# Tuning an antibody Fv against a YCII-related domain-containing protein

The target, a YCII-related domain-containing protein or one domain of it: MYIVSLTYHRPLEEVDNHHAEHIAWLKQYFQEGIFIASGRKNPRTGGVILVKSIERARLDSILAQDPFTAVAHYEVTEVALTSASAGFEALTSV

The starting Fv: VH: QVQLVQSGAEVKKPGSSVKVSCKASGGTFGLLSYSWVRQAPGQGLEYLGEVYNIDDVANYNKKFKGRVTITADKSTSTAYMELSSLRSEDTAVYYCARWDWGTGPDAPDKAYWGQGTMVTVSS VL: DVVMTQSPLSLPVTLGQPASISCRSSQSLVGKNGYNDLNWFQQRPGQSPRRLIYKASNRASGVPDRFSGSGSGTDFTLKISRVEAEDVGVYYCMQDLVFPYTFGQGTKLEIK

Predicted structure:
């Protein structure tokens, strides 16, 4: 799977101007079954998206569609989770 | 099946604030949002804003920006709407709605509505 | 904001007859995924709104098959094939493509 870490580089007010369109983009890829989970960083400096294992070029194309490209930097870490606590086993198969 | 139960009716004076709660029972974690819609007596529906469980960020209709705050508490499955600087024009029934987004290409979207909360603003 | 325009605003109908409500948006409601992000709601007297139709033509769970939605782009129609007494109320279209989401003015359906 991929861990996609977004870090905002614009003021939150400007980030919020893109938020509704960003949510529409997230919804699309959750509905396609590509995005596994997402969340806001604490403090609110960015977000994290967990993405199932797909071709890296496809992931890059999907991220380029994000309206937050205007306000955030993206860091991508590819990881294969090989162990998990009881109740979290699904994380090892994504 | 999700059921939404809102807090009771409120009578407020101009210039004050009101906070309405919306508790969801049933349902599971998933992609969802809570939105707030109001209806003045004899009038149509007006969208105030929503909060998304993805990032807990709210979007507001610019008509109400600065006066409305929308939040959700995951631990209690409760959404809140607070409207400040109340005016007589804010007299309305306030509805919460929950939108459960389908995942996968054929999953249906689901919508649930609370019973409404009458807010009356009078001197 | 996307303007939603309904017609007619008042719709008196004889029991058992068909009814048709039009909704027009100020811009296309076709999203990037090809769906039309248009909903129809019914509000019976004294009740909360109830979704009848989502994505322009999909009937929500528990909605009788006499209700149908059609249209695409900017022009949409709700049809009731045979109006029943319980269908009295106000009908709203709503777009959920562009924030803020917006409603039409409402169409009051009454039995003659």
């Amino acid at each position: 799977m991929y861990i996609v870490s977004l870090t905002y580089h614009r003021p939150l007010e400007e980030v919020d101007n893109h938020h509704a369109e960003h949510i529409a983009w997230l919804k699309q890829y959750f509905q396609e079954g590509i995005f596994i989970a997402s969340g806001r960083k604490n403090p609110r400096t960015g977000g994290v998206i967990l993405v199932k294992s797909i071709e890296r070029a496809r992931l890059d194309s999907i991220l380029a569609q994000d309206p937050f490209t205007a306000v955030a930097h993206y860091e991508v870490t590819e990881v294969a989770l090989t162990s998990a606590s009881a109740g979290f086993e699904a994380l090892t198969s994504v | 099946q999700v059921q939404l139960v809102q807090s009771g009716a409120e009578v407020k004076k101009p210039g004050s604030s009101v906070k309405v709660s919306c508790k969801a029972s049933g349902g599971t974690f998933g992609l969802l949002s809570y939105s707030w819609v109001r209806q003045a007596p004899g009038q149509g529906l007006e969208y105030l804003g929503e909060v998304y469980n993805i990032d807990d960020v709210a979007n507001y209709n610019k008509k109400f920006k600065g006066r409305v705050t929308i939040t959700a508490d995951k631990s209690t499955s409760t959404a809140y709407m607070e409207l400040s600087s109340l005016r007589s024009e804010d007299t309305a029934v306030y509805y919460c709605a929950r939108w459960d987004w389908g995942t996968g290409p054929d999953a249906p979207d689901k919508a649930y509505w609370g019973q409404g909360t009458m807010v009356t603003v009078s001197s | 904001d996307v303007v939603m325009t309904q017609s007619p605003l008042s719709l008196p109908v004889t029991l058992g007859q068909p009814a048709s409500i039009s909704c027009r948006s100020s811009q296309s409601l076709v999203g990037k995924n090809g769906y039309n992000d248009l909903n129809w709601f019914q509000q019976r007297p004294g009740q909360s709104p109830r979704r009848l139709i989502y994505k322009a033509s999909n009937r929500a769970s528990g909605v009788p098959d006499r209700f149908s939605g059609s249209g695409s782009g900017t022009d949409f129609t709700l049809k009731i094939s045979r109006v029943e007494a319980e269908d009295v109320g106000v009908y709203y279209c709503m777009q959920d493509l562009v924030f803020p989401y917006t409603f039409g003015q409402g169409t009051k359906l009454e039995i003659k």

The site is largely helical, with nonpolar target residues A20, I23, L26 and F30 among the polar H19, K27 and Q31, and R40 on a nearby strand. At the start, heavy-chain CDR-H1 meets target F30, CDR-H2 surrounds target H19, and CDR-H3 reaches target K27 and Q31.

All structures and binding outcomes here are computed predictions, not measurements. Numbering runs sequentially along each chain, and each step is compared with the parent, the best design so far.

## Step 1

What's the verdict on heavy-chain L31I with W101F? Unfavourable, with weaker predicted binding. In the parent, L31 in CDR-H1 rests on target F30, and W101 in CDR-H3 lies against target I23 and K27. The variant cannot be placed reliably, and this step does not separate the mutations.

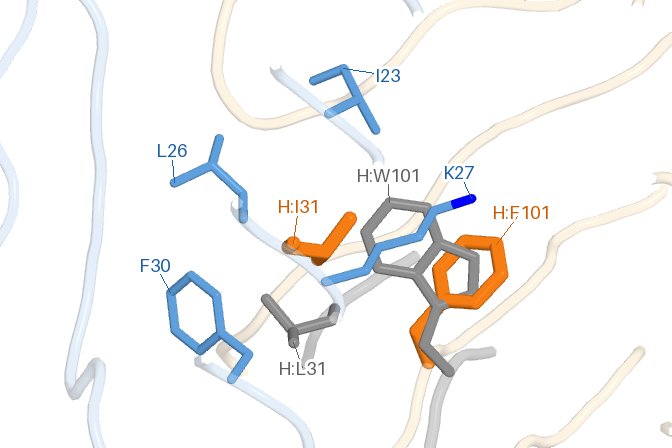
Heavy-chain L31I and W101F (old side chains gray, new orange) beside target I23, L26, K27 and F30 (blue). These views use one predicted model apiece and draw its polar contacts as dashes; the description keeps to bonds found in a majority of the models.

## Step 2

How would you describe the impact of heavy-chain L32Y? Strongly negative, by prediction. This CDR-H1 leucine has no steady target contact, and the variant's pose is uncertain. The contacts offer no explanation, though a bulkier ring might distort the loop.

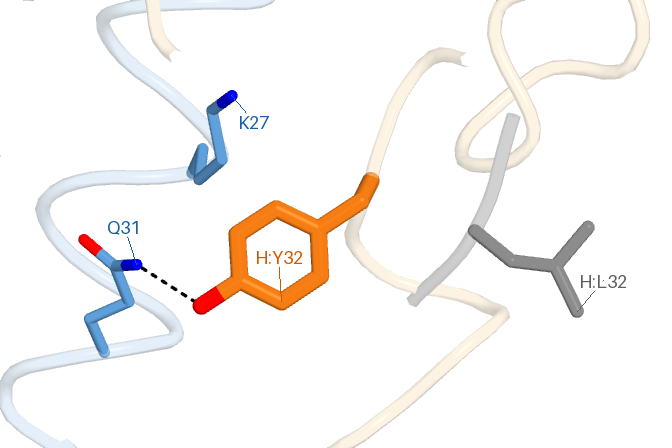
Heavy-chain L32Y with target K27 and Q31.

## Step 3

Say the heavy chain carries Y52L: gain, loss or no real change? A predicted loss. The CDR-H2 tyrosine lies against target H19 and I23. Leucine yields no dependable pose, so the cause stays open.

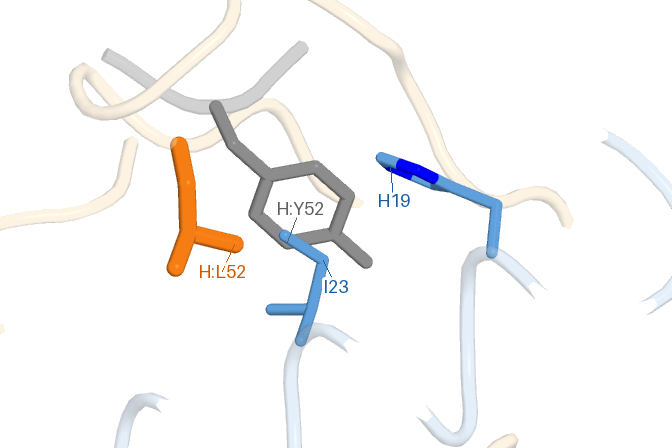
Heavy-chain Y52L with target H19 and I23.

## Step 4

How does heavy-chain W101F alone change binding? It erodes predicted binding. No trustworthy pose emerges, but the smaller ring may cover target I23 and K27 less well than tryptophan does. This mutation could account for step 1, leaving the effect of L31I unknown.

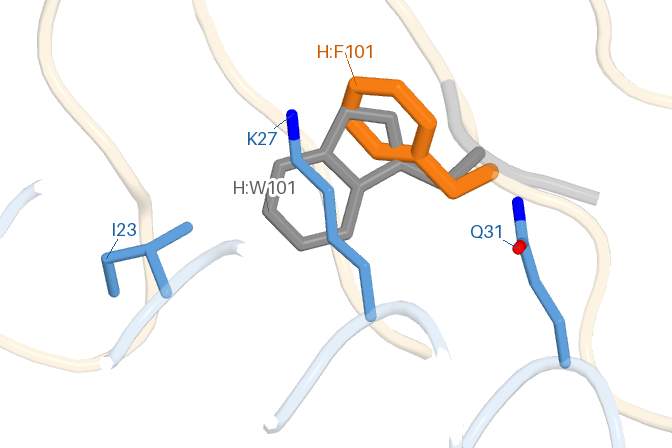
Heavy-chain W101F with target I23, K27 and Q31.

## Step 5

Does heavy-chain G102Y damage binding? It does; modelled binding suffers. The CDR-H3 glycine only grazes target Q31. A large ring may not fit this part of the loop, although the variant's placement is too uncertain to tell.

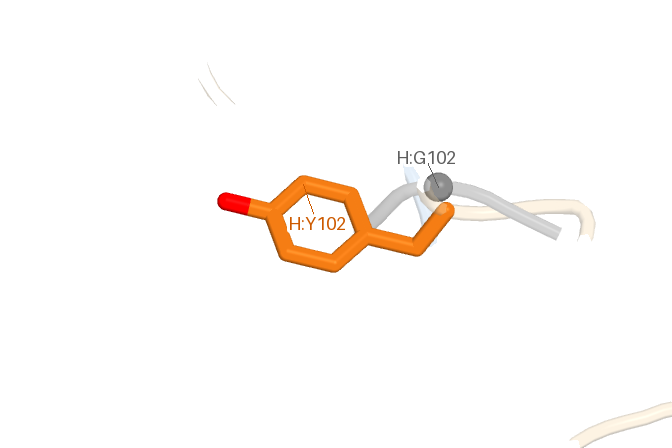
Heavy-chain G102Y laid onto the parent's pose, with no target residue close enough to draw.

## Step 6

What's the verdict on heavy-chain N59F? Very unfavourable, with much weaker predicted binding. N59 in CDR-H2 sits against target H19 and A20 and hydrogen-bonds to the histidine. Phenylalanine's side chain cannot make that bond, a plausible cause, though there is no reliable pose to check.

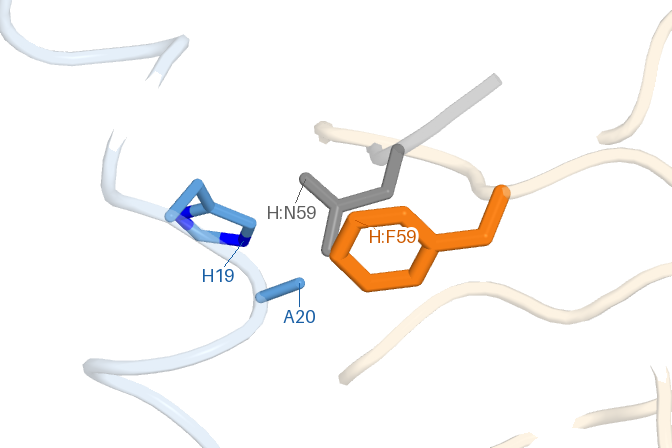
Heavy-chain N59F with target H19 and A20.

## Step 7

What impact does heavy-chain Y52V have? Negligible, by prediction, so the parent stays. Valine keeps the contact with target I23 but gives up H19. Heavy-chain W101 leaves target I23, while light-chain K32 reaches target Q65. The ring seems dispensable in this parent, though why valine fares better than leucine is unclear.

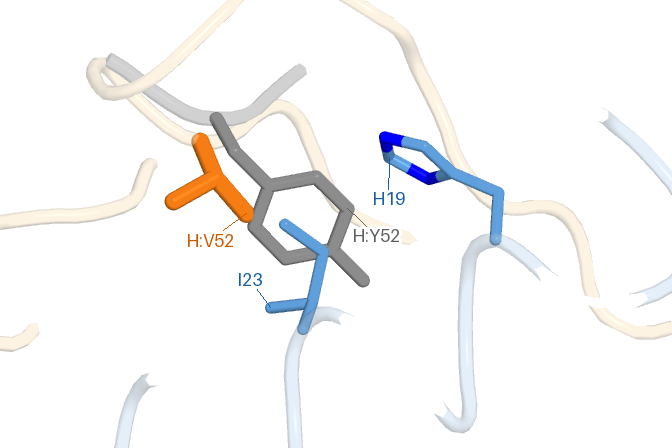
Heavy-chain Y52V with target H19 and I23.

## Step 8

With heavy-chain L31F, is there a gain, a loss or no real change? A predicted gain, and this becomes the parent. Leucine touches only target F30, whereas phenylalanine spans L26, K27 and F30. Its broad ring probably suits this nonpolar patch, which includes the lysine's hydrocarbon stem.

Elsewhere, heavy-chain I54 picks up target I23 and a backbone hydrogen bond with target R40, and light-chain N33 hydrogen-bonds to target Q31. Heavy-chain W101 loses target I23.

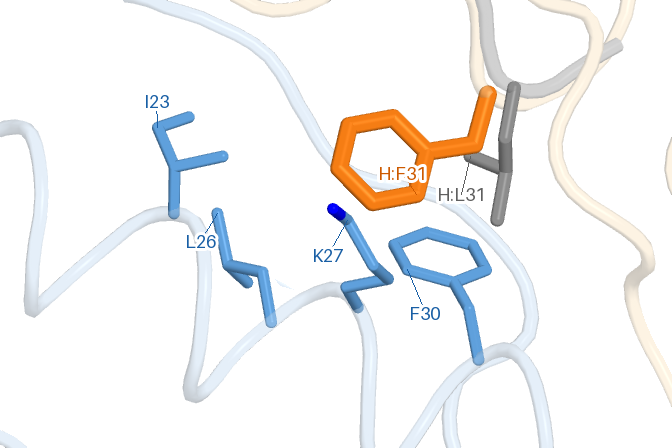
Heavy-chain L31F with target I23, L26, K27 and F30.

## Step 9

What does heavy-chain D109N do to binding? It weakens it in the model. This CDR-H3 aspartate forms a salt bridge with target K27 in the starting design, but in the parent it merely brushes target Q31, as does asparagine. Heavy-chain T103 loses target F30, and light-chain N33 loses its bond to target Q31, suggesting that the charge helps position the loops.

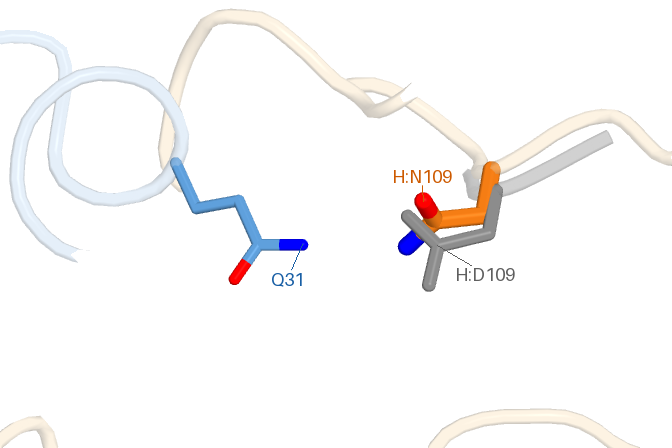
Heavy-chain D109N with target Q31.

## Step 10

Do heavy-chain F29S and I54V together damage binding? They don't; predicted binding improves, and both are carried forward. Position 29 in CDR-H1 has no steady target contact either way. In CDR-H2, the shorter valine trades target I23 for L26 and S38 and keeps the backbone bond with R40, while heavy-chain Y52 loses target H19. Valine may fit better beside the strand, but neither mutation can be credited alone.

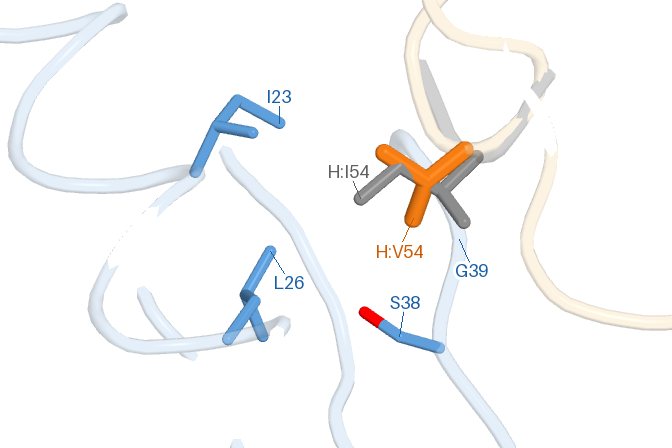
Heavy-chain I54V with target I23, L26, S38 and G39.

## Step 11

What's the verdict on heavy-chain F31M with light-chain F99V? Unfavourable, with weaker computed binding. Methionine keeps target K27 and F30 and adds L26, but valine in CDR-L3 scarcely reaches target A20, where the ring rested. Heavy-chain Y52 regains target H19, while heavy-chain V54 and D55 and light-chain K32 lose packing against target S38, R40 and Q28, respectively. Losing either ring could be responsible.

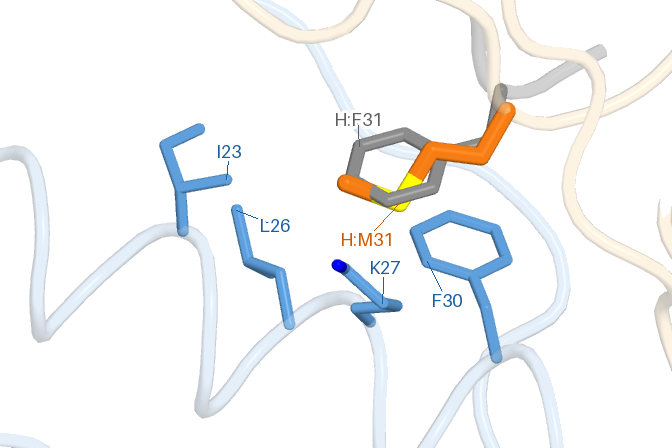
Heavy-chain F31M with target I23, L26, K27 and F30.

## Step 12

How would you describe the impact of heavy-chain G30S? Negative, the model suggests. Neither residue has a steady target contact, so the interface does not explain it. Glycine may allow a CDR-H1 backbone shape that serine disfavours.

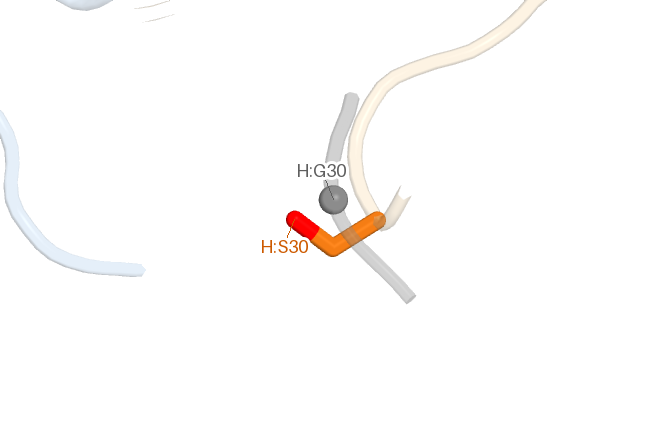
Heavy-chain G30S, with no target residue close enough to draw.

## Step 13

Say the heavy chain carries G102A: gain, loss or no real change? A predicted gain, making this the new parent. Alanine, like glycine, only skims target F30 and Q31, but heavy-chain Y52 now lies against target K27. A methyl group may steady CDR-H3 where the tyrosine of step 5 is too bulky.

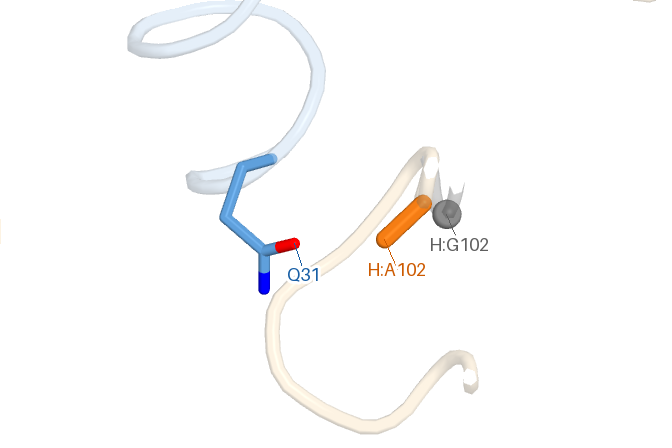
Heavy-chain G102A with target Q31.

## Step 14

How does heavy-chain N53S change binding? It erodes modelled binding. Neither side chain holds a steady target contact. Asparagine might support the shape of CDR-H2, but the contacts give no reason.

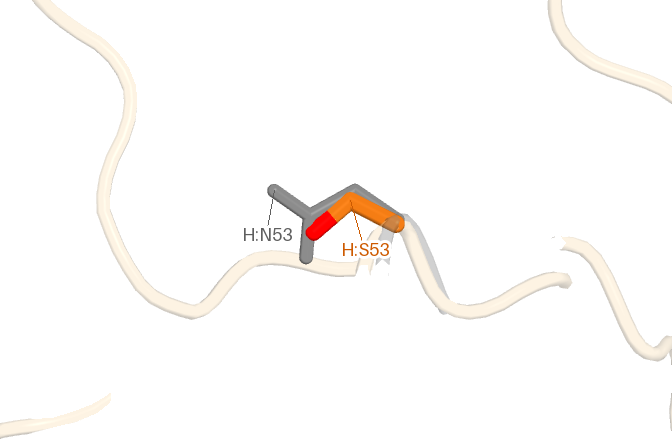
Heavy-chain N53S, with no target residue close enough to draw.

## Step 15

Does heavy-chain Y52F damage binding? It does; predicted binding suffers badly. Without its hydroxyl, the ring keeps target I23 but loses both the hydrogen bond and the packing with K27. Heavy-chain N59 and T103 and light-chain Y35 also slip from target A20, F30 and Q31, respectively. The hydroxyl appears to anchor this parent. In step 7 the tyrosine has no such bond to lose, which may be why valine is tolerated there.

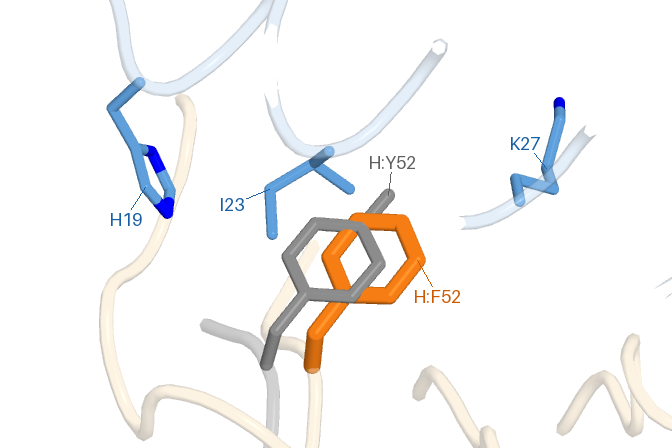
Heavy-chain Y52F with target H19, I23 and K27.

## Step 16

What's the verdict on heavy-chain P105I? Unfavourable, with weaker binding expected. Proline in CDR-H3 lightly touches target Q31, E32 and G33, whereas isoleucine makes a backbone hydrogen bond with Q31 and leans on E32. Closer contact does not explain a loss; proline's rigidity may matter more.

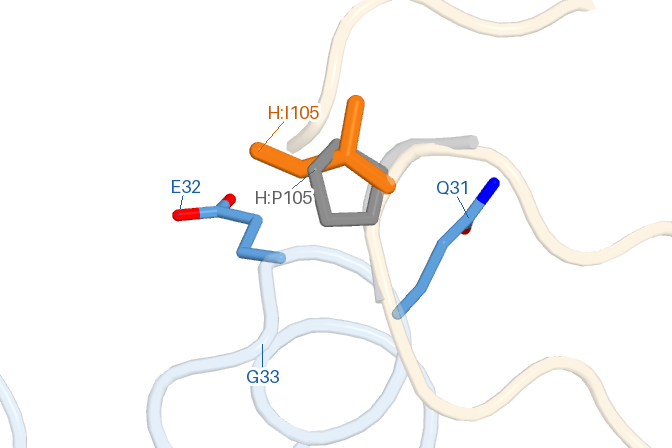
Heavy-chain P105I with target Q31, E32 and G33.

## Step 17

What impact does heavy-chain F31Y have alongside light-chain Y35V? Strongly negative, by prediction. The new tyrosine keeps target F30 but leaves L26 and K27 for A37 and S38, hydrogen-bonding to the S38 backbone. Valine in CDR-L1 loses the contact with target Q31.

In the heavy chain, Y52 trades its bond and packing with target K27 for contact with H19, T103 loses target F30, and W101 gains target I23 and L26. The added hydroxyl may draw the ring off its patch, but either mutation could carry the cost.

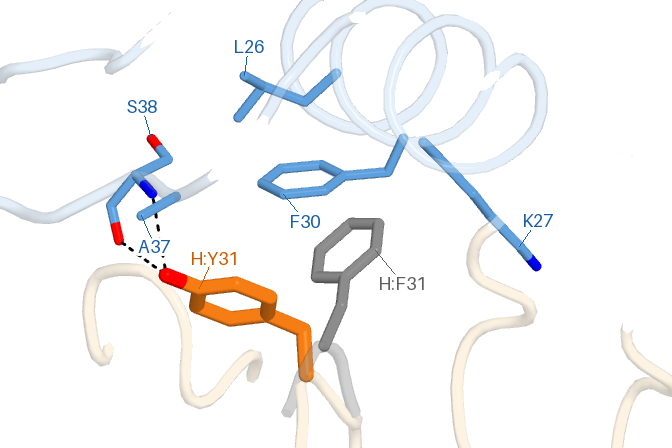
Heavy-chain F31Y with target L26, K27, F30, A37 and S38.

## What this target wants

The best design carries heavy-chain F29S, L31F, I54V and G102A. It has a confidently modelled interface and is predicted to bind far better than the start.

Its sequence: VH: QVQLVQSGAEVKKPGSSVKVSCKASGGTSGFLSYSWVRQAPGQGLEYLGEVYNVDDVANYNKKFKGRVTITADKSTSTAYMELSSLRSEDTAVYYCARWDWATGPDAPDKAYWGQGTMVTVSS VL: DVVMTQSPLSLPVTLGQPASISCRSSQSLVGKNGYNDLNWFQQRPGQSPRRLIYKASNRASGVPDRFSGSGSGTDFTLKISRVEAEDVGVYYCMQDLVFPYTFGQGTKLEIK

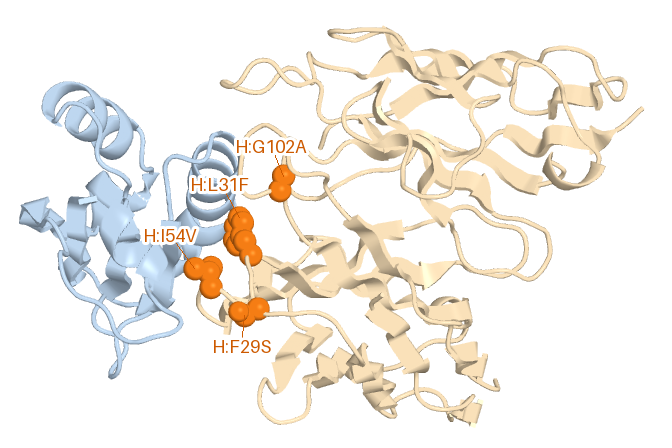
The final complex, with the target pale blue, the binder pale orange and side chains that differ from the start as orange spheres.

The predictions favour aromatic side chains along the target's helical face: heavy-chain F31 over target L26, K27 and F30, heavy-chain W101 against target K27, and heavy-chain Y52 on target I23 with a hydrogen bond to K27. Target H19 takes polar partners, heavy-chain D55 and N59. Heavy-chain V54 sits beside target S38, though it is tested only together with F29S.

In heavy-chain CDR-H3, the models favour a small A102, a rigid P105 and a charged D109, with T103 and the G104 backbone holding target F30 and Q31. Light-chain F99, Y35 and Y101 meet target A20, Q31 and K27, respectively.

The predictions argue against removing the heavy-chain Y52 hydroxyl, shrinking heavy-chain W101, or placing bulky rings at heavy-chain 32, 59 or 102. They also disfavour serine in place of heavy-chain G30 or N53, even though neither steadily touches the target. Trimming light-chain Y35 or F99 to valine looks risky too, on the evidence of paired mutations only.